Reshaping an antibody against a PepSY domain

Our target is a PepSY domain-containing protein from Rhizobiaceae, or possibly one domain of it. The site combines a largely hydrophobic patch, where a helix meets neighboring strands, with a loop and strand bearing two glutamates.

Here is the target sequence: MKRLVAIAIASWAVGTAAVASERCNVPIADWQPRKVLQAKLESVGWKVRSIRSEDGCYEAFAINAEGEKVAAFFNPKSLEILDTKIEH

And here is our starting antibody Fv: VH: QVQLVQSGAEVKKPGASVKVSCKASGYDFTFYAIHWVRQAPGQGLEWMGYILLLPGTTKYAQNFQDRVTMTRDTSISTAYMELSRLRSDDTAVYYCARNGVGPTGNTGLGYWGQGTTVTVSS VL: DIVMSQSPSSLSASVGDRVTITCKSSQSLYDSSRGKNRLAWYQQKPGKSPKLLIYWASTLQSGVPDRFSGSGSGTDFTLTISSLQPEDFATYYCQQWNGYMTFGQGTKLEIK

Here is the predicted structure of the unmutated complex.
């Protein structure tokens, strides 16, 4: 029983590896529309080039208010910024 | 609503360092840069640099590059500017400022702290 | 670095006058990605922080009276006060942004 449960947990871990590895673990039903994120970013002075889904998050490619090219990650429900990288 | 509140006046000797704080409120500070600008008595405005609050990337004016360090603590919404190896001509009011907001991008420095007077006397 | 030159360095004027202040940059301030010039104007009164008046060369900051206007493109820019008020006596700065920031030396506007 315990070893069979451990094997089932291992099967579940393998079967749920994509869920366990996703950065933003948000059900699709809870995602806000992409255009809401775009409007938020434009209101803070970003010029948005594109927004895509990546690793269960939104990823935006934009020029920020200072004129830097950025790639930034967002929680698709709260629209909280999670990470920003300067692109060269 | 947007407020930038700076630490109090400092008196320093030449060769010392000063660290000025700037506490932000009324907005999500991780979306914005904080710029630092100083003004010597009777002089114009001099840009020192900025820090992007996320990921913490800095850019410094050439004249300050070897003496200035800009940092932040996102947990308390506070930016810092540290100037080392102080000289008498570093006597100035030091301002923090945030860019303005608009759909067309950077709108200049729309919000300013009250200023921090740093006096360097021998 | 971009050099910003303001003209005049100081002027005296009376309440109700039309005032113009000129700012020249050593390089074009046009930002092709946004279609705007990266030029701002500030007002500063003694003992106070600077106040943003104009950004993108000609866009009026919220809460700024419409007697203030900005014009120009490329390297030549003008701040105009159409009818000077008592509260407008201050020092005015232009400012450019090209990834580094430079201010003009300032123009002191005094009451006559």
């Amino acid at each position: 029983m315990k070893r069979l449960v451990a094997i089932a947990i291992a099967s579940w871990a393998v079967g749920t590896a994509a869920v366990a590895s996703e950065r933003c673990n948000v059900p699709i039903a809870d995602w806000q529309p992409r255009k809401v994120l775009q409007a938020k970013l434009e209101s803070v002075g970003w010029k948005v080039r594109s927004i895509r889904s990546e690793d269960g998050c939104y990823e935006a490619f934009a020029i920020n208010a200072e004129g830097e090219k950025v790639a930034a990650f967002f929680n698709p429900k709260s629209l909280e910024i999670l990470d920003t990288k300067i692109e060269h | 609503q947007v407020q930038l509140v700076q630490s109090g006046a400092e008196v320093k000797k030449p060769g010392a360092s000063v660290k000025v704080s700037c506490k932000a409120s009324g907005y999500d500070f991780t979306f914005y840069a904080i710029h630092w600008v100083r003004q010597a008595p009777g002089q114009g405005l001099e840009w020192m640099g900025y820090i992007l609050l996320l990921p913490g990337t800095t850019k410094y004016a050439q004249n300050f590059q070897d003496r200035v360090t800009m940092t932040r603590d996102t947990s308390i919404s506070t930016a810092y500017m540290e100037l080392s190896r102080l000289r008498s001509d570093d006597t100035a009011v030091y301002y923090c400022a945030r860019n303005g907001v608009g759909p067309t991008g950077n709108t200049g420095l729309g919000y300013w702290g009250q200023g921090t007077t740093v006096t360097v006397s021998s | 670095d971009i050099v910003m030159s303001q003209s005049p360095s100081s002027l005296s004027a009376s309440v109700g006058d039309r005032v113009t202040i000129t700012c020249k940059s050593s390089q074009s301030l046009y930002d092709s990605s946004r279609g705007k010039n990266r030029l701002a104007w500030y007002q500063q009164k003694p003992g106070k922080s600077p106040k943003l008046l104009i950004y993108w060369a000609s866009t009026l900051q919220s809460g700024v009276p419409d007697r203030f206007s900005g014009s120009g493109s490329g390297t030549d820019f003008t701040l105009t006060i159409s009818s000077l008020q008592p509260e407008d006596f201050a020092t005015y700065y232009c400012q450019q942004w090209n990834g580094y920031m430079t201010f003009g030396q300032g123009t002191k506007l005094e009451i006559k």

Every structure here is a model, and every verdict on binding is computed from such models rather than measured. Numbering runs sequentially along each chain; antibody residues are marked VH or VL, and unmarked ones are the target's.

At the outset, VH Phe31 nestles among Lys40, Leu41, Val44, Phe74 and Ile81. On the acidic side, VH His35 hydrogen-bonds to Glu66 and VH Tyr50 to Glu68. Each step modifies the running best and is judged against it.

We begin with VH L54V, which is predicted to impair binding. The leucine rests against Ile81 and Asp83, while the valine variant cannot be placed reliably. A shorter side chain may lack the reach, and we keep leucine.

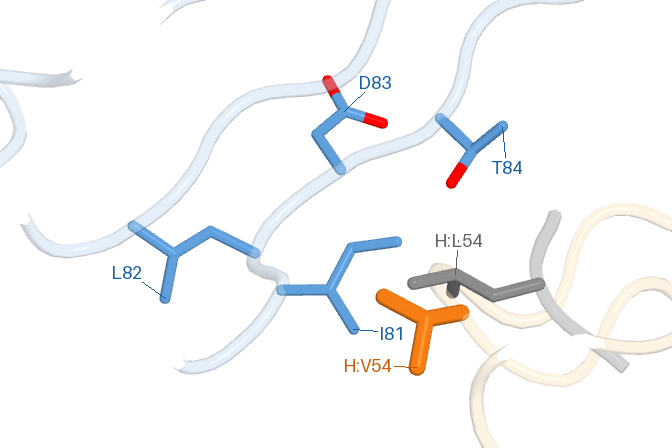
VH L54V is shown with the old side chain gray, the new one orange, and target residues Ile81 through Thr84 blue. Each close-up shows one of several predicted models, with close polar atoms joined by dashes; the discussion ignores those that don't recur across predictions.

Next, VH G105L underperforms in silico. This CDR-H3 glycine only grazes Gly45. With leucine there is no trustworthy model of the complex, so crowding or lost loop flexibility can only be guesses. Glycine stays.

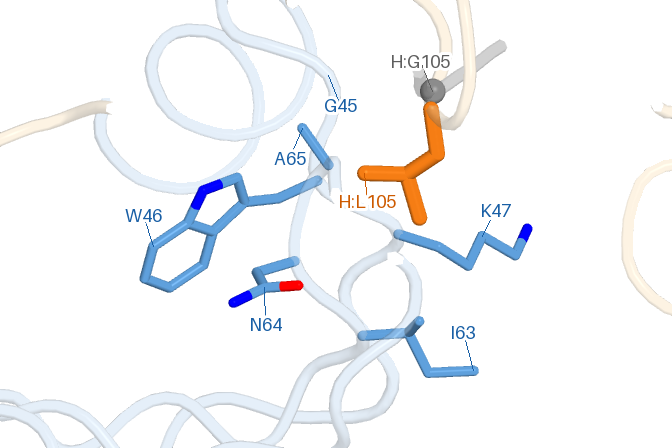
VH G105L appears near target residues Gly45 through Lys47 and Ile63 through Ala65.

VH A33Y is predicted to be harmful. Alanine sits directly against Glu66, and the tyrosine variant finds no convincing position on the target. Perhaps there is room for a methyl group but not a ring. We still hold the starting design.

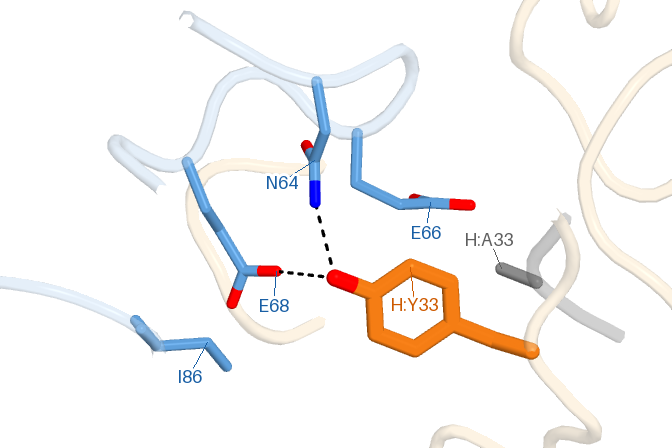
VH A33Y is drawn with target Asn64, Glu66, Glu68 and Ile86.

Now take VH N99L, which is predicted to improve binding. Asparagine merely brushes Ala65 and Glu66, whereas leucine settles against both, and VH Val101 adds contact with Gly45. Closer packing along this target loop is the likely benefit. This becomes the running best.

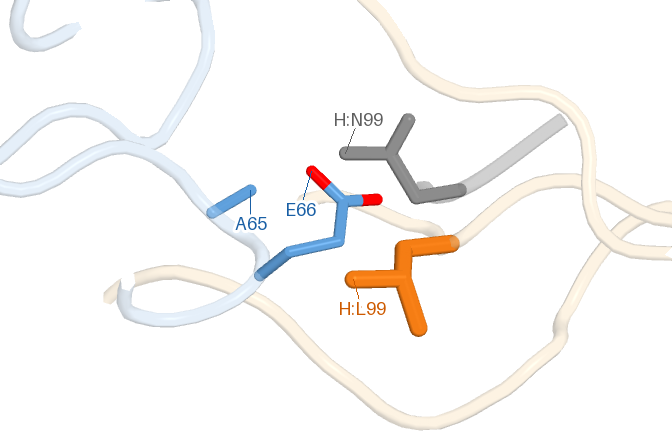
VH N99L is shown beside target Ala65 and Glu66.

Building on that, VH Y32H is predicted to be advantageous. Either ring leans on Val44, but next door the backbone of VH Phe31 gains a hydrogen bond to Trp46. The smaller ring may let CDR-H1 seat more closely. We carry histidine forward.

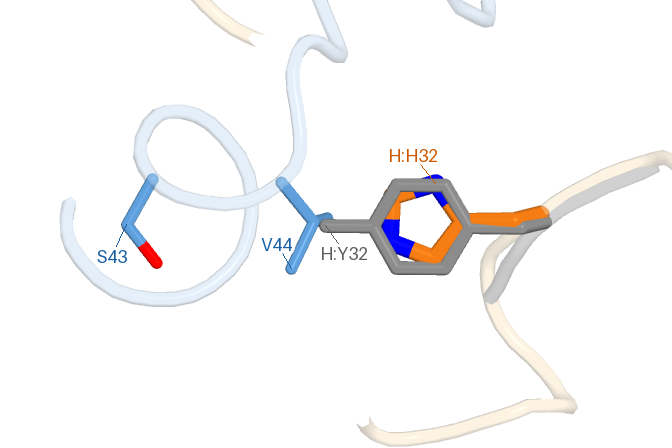
VH Y32H appears with target Ser43 and Val44.

VH L99W is predicted to be severely damaging. In place of leucine's fit against Ala65 and Glu66, we get a complex too uncertain to interpret. Comparing asparagine, leucine and tryptophan suggests a space that welcomes a hydrophobic group only up to a certain size. Leucine remains.

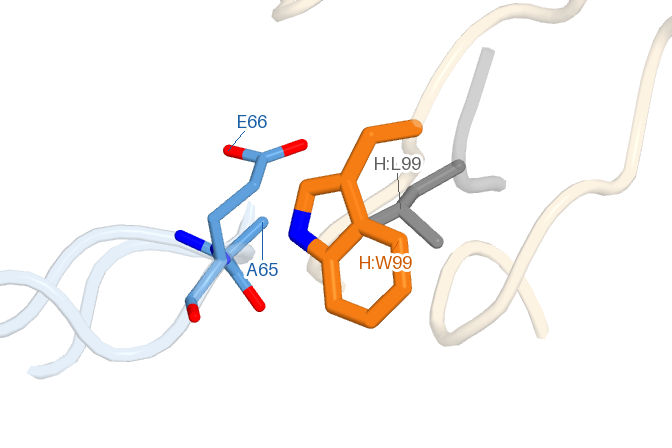
VH L99W is laid onto the earlier design's pose, beside target Ala65 and Glu66.

With VH L52Y, binding is predicted to diminish. Leucine touches Ile86; tyrosine instead contacts Trp46 and Glu66, hydrogen-bonding to both, and VL Trp97 gains contact with Glu66. However, VH Phe31 loses its bond and packing with Trp46, and VH Ala33 leaves Glu66. The new contacts seem to displace more useful ones, so we retain leucine.

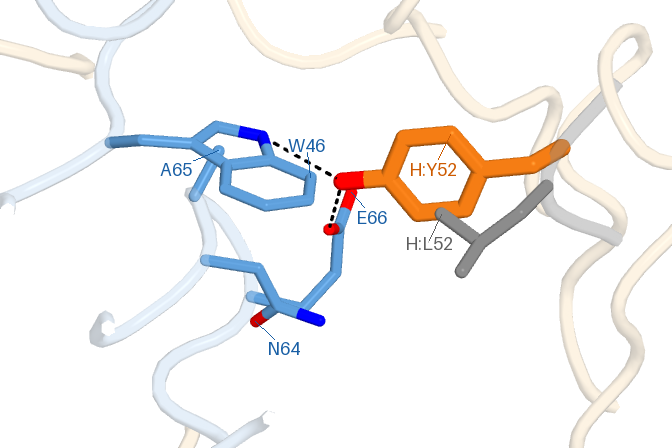
VH L52Y is shown with target Trp46 and Asn64 through Glu66, the old binder laid onto the new pose.

VH H35N underperforms by a wide margin in silico. Histidine hydrogen-bonds to Glu66, while the shorter asparagine makes no lasting target contact. VH Phe31 also lets go of Trp46. Although VH Leu54 picks up Leu82 and a bond from its backbone to Thr84, these apparently cannot compensate. Histidine stays.

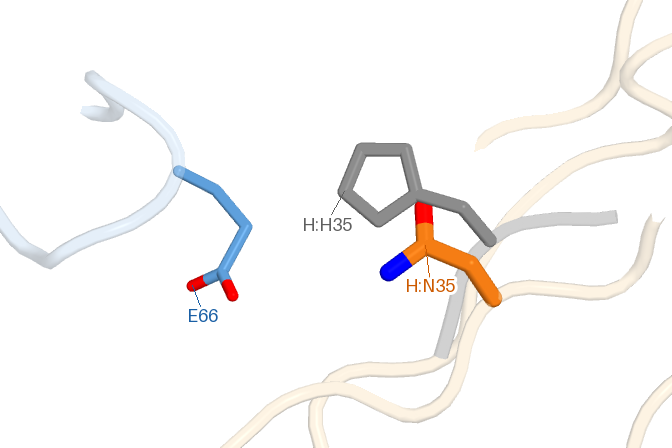
VH H35N is drawn with target Glu66.

Turning to VH V101L, we find it is predicted to impair binding. Valine covers both Val44 and Gly45, but leucine keeps only Val44, and VH Phe31 again parts from Trp46. The extra carbon may disturb the fit at the helix end, and we set it aside.

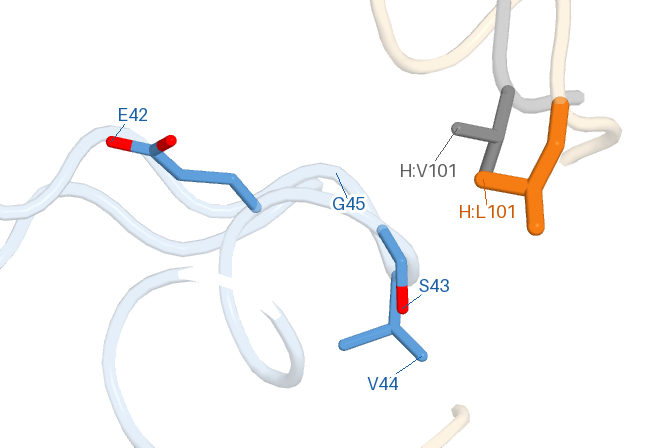
VH V101L appears alongside target residues Glu42 through Gly45.

VH P55N is predicted to be harmful. Proline lies against Thr84, and asparagine hydrogen-bonds to that residue's backbone and side chain. Meanwhile, the bond from VH Phe31 to Trp46 disappears, as does the contact of VH Thr57 with Ile86. Proline's rigidity may matter more than the added bonds, and we keep it.

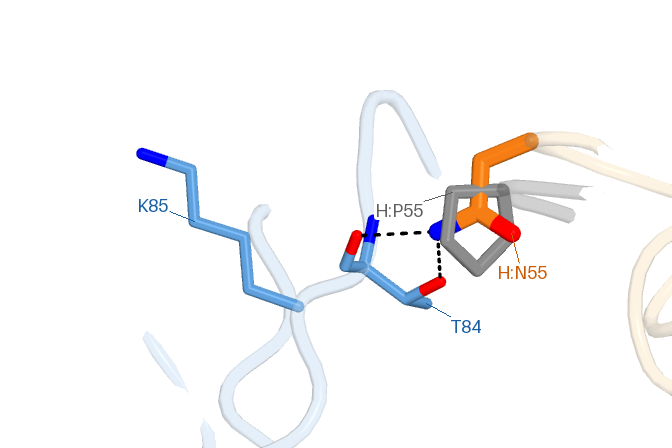
VH P55N is shown near target Thr84 and Lys85.

The next step, VH V101T + VH T104G + VL R34D, is predicted to be tolerated, with essentially no change. VH Thr101 keeps Val44 but drops Gly45, and VH Gly104 skims Lys47 where threonine had no stable contact. VL Arg34, by now only brushing the target, gives way to an aspartate that forms a salt bridge with Lys47, though the similarly positive VL Arg38 now lies near that lysine. Gains and costs may cancel, and the running best is unchanged.

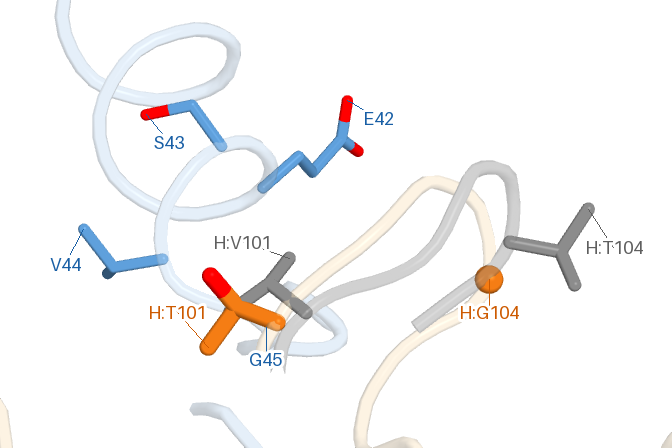
VH V101T + VH T104G are drawn with target residues Glu42 through Gly45.

VH L54Y is predicted to diminish binding. In the running best, leucine contacts Ile81; tyrosine extends across Ile81, Leu82 and Asp83 and bonds to the Leu82 backbone. Yet VH Phe31 loses both Ile81 and its bond to Trp46. With valine also disfavored, leucine looks like the best-fitting size tried, and it stays.

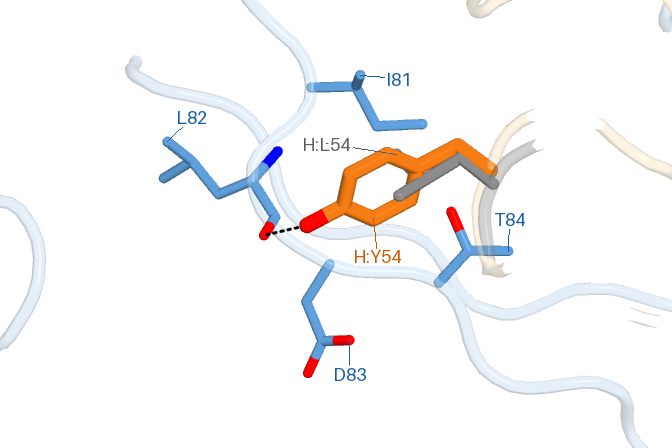
VH L54Y appears with target residues Ile81 through Thr84.

VH T30L outperforms the running best in silico. Threonine hardly reaches Ile81, whereas leucine packs against it, plausibly extending the hydrophobic contact around VH Phe31. The VH Leu54 backbone also gains a hydrogen bond to Thr84. We adopt this mutation.

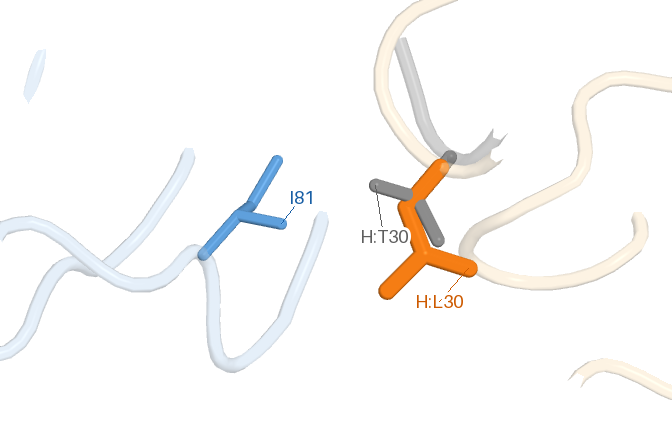
VH T30L is shown beside target Ile81.

VH H35Y is predicted to be damaging. Like histidine, tyrosine hydrogen-bonds to Glu66, and it packs there too, while VH Leu52 gains Glu66 and VH Leu54 gains Leu82. But VH Phe31 loses its Trp46 bond, and VH Tyr50 its packing on Glu68. The larger ring probably shifts its neighbors, so histidine remains.

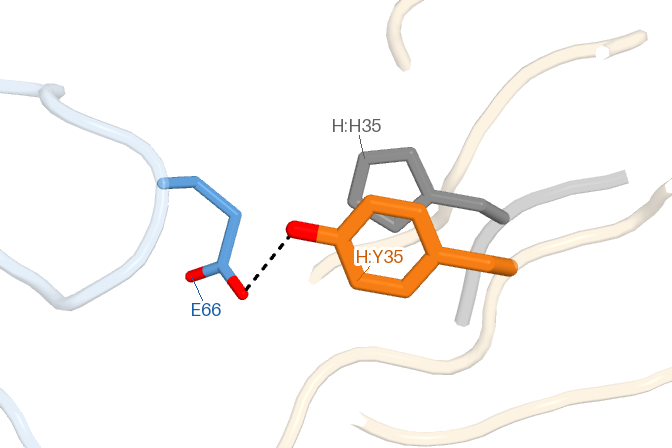
VH H35Y is drawn next to target Glu66.

Together, VH T57N + VH N106R + VL R34E are predicted to boost binding. VH Asn57 touches Ile86 just as threonine does. VH Arg106 preserves asparagine's contact with Ala65 and adds a hydrogen bond to its backbone. VL Glu34 replaces a disengaged arginine, lying against Lys47 and forming a salt bridge, while the bond from VH Leu54 to Thr84 is lost. Charge pairing and the new hydrogen bond may both help, but we cannot separate their contributions. We keep all three.

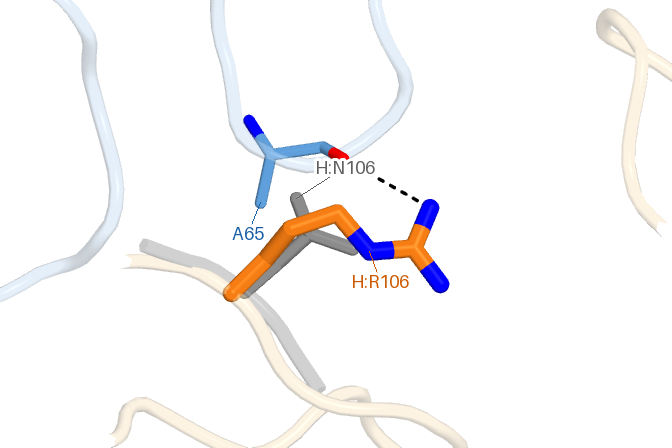
VH N106R is shown with target Ala65.

That gives us the overall best, VH T30L + VH Y32H + VH T57N + VH N99L + VH N106R + VL R34E. Its interface is modeled with confidence, and it is predicted to bind far better than the start.

Here is its sequence: VH: QVQLVQSGAEVKKPGASVKVSCKASGYDFLFHAIHWVRQAPGQGLEWMGYILLLPGNTKYAQNFQDRVTMTRDTSISTAYMELSRLRSDDTAVYYCARLGVGPTGRTGLGYWGQGTTVTVSS VL: DIVMSQSPSSLSASVGDRVTITCKSSQSLYDSSEGKNRLAWYQQKPGKSPKLLIYWASTLQSGVPDRFSGSGSGTDFTLTISSLQPEDFATYYCQQWNGYMTFGQGTKLEIK

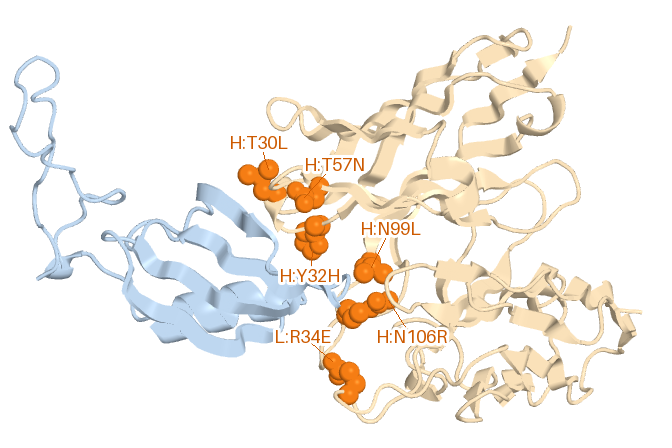
The whole final complex shows the target in pale blue, the binder in pale orange, and side chains that differ from the start as orange spheres.

So what does this target want? On the hydrophobic patch, the predictions favor VH Phe31 flanked by leucine at VH 30 and a compact histidine at VH 32, with valine at VH 101. Along the stretch from Ile81 to Ile86, they favor leucines at VH 52 and 54 and proline at VH 55. Around Ala65 and Glu66, they prefer a small residue at VH 33, a hydrogen-bonding histidine at VH 35 and a medium hydrophobic side chain at VH 99, with VH Tyr50 reaching Glu68. Arginine at VH 106, asparagine at VH 57 and glutamate at VL 34, facing Lys47, are favored as a group.

The predictions discourage large rings at VH 33, 35, 52, 54 and 99, shorter side chains at VH 35 and 54, and leucine at VH 101 or 105. They also warn against adding local contacts at the expense of the bond between the VH Phe31 backbone and Trp46, since every variant that loses it underperforms in silico.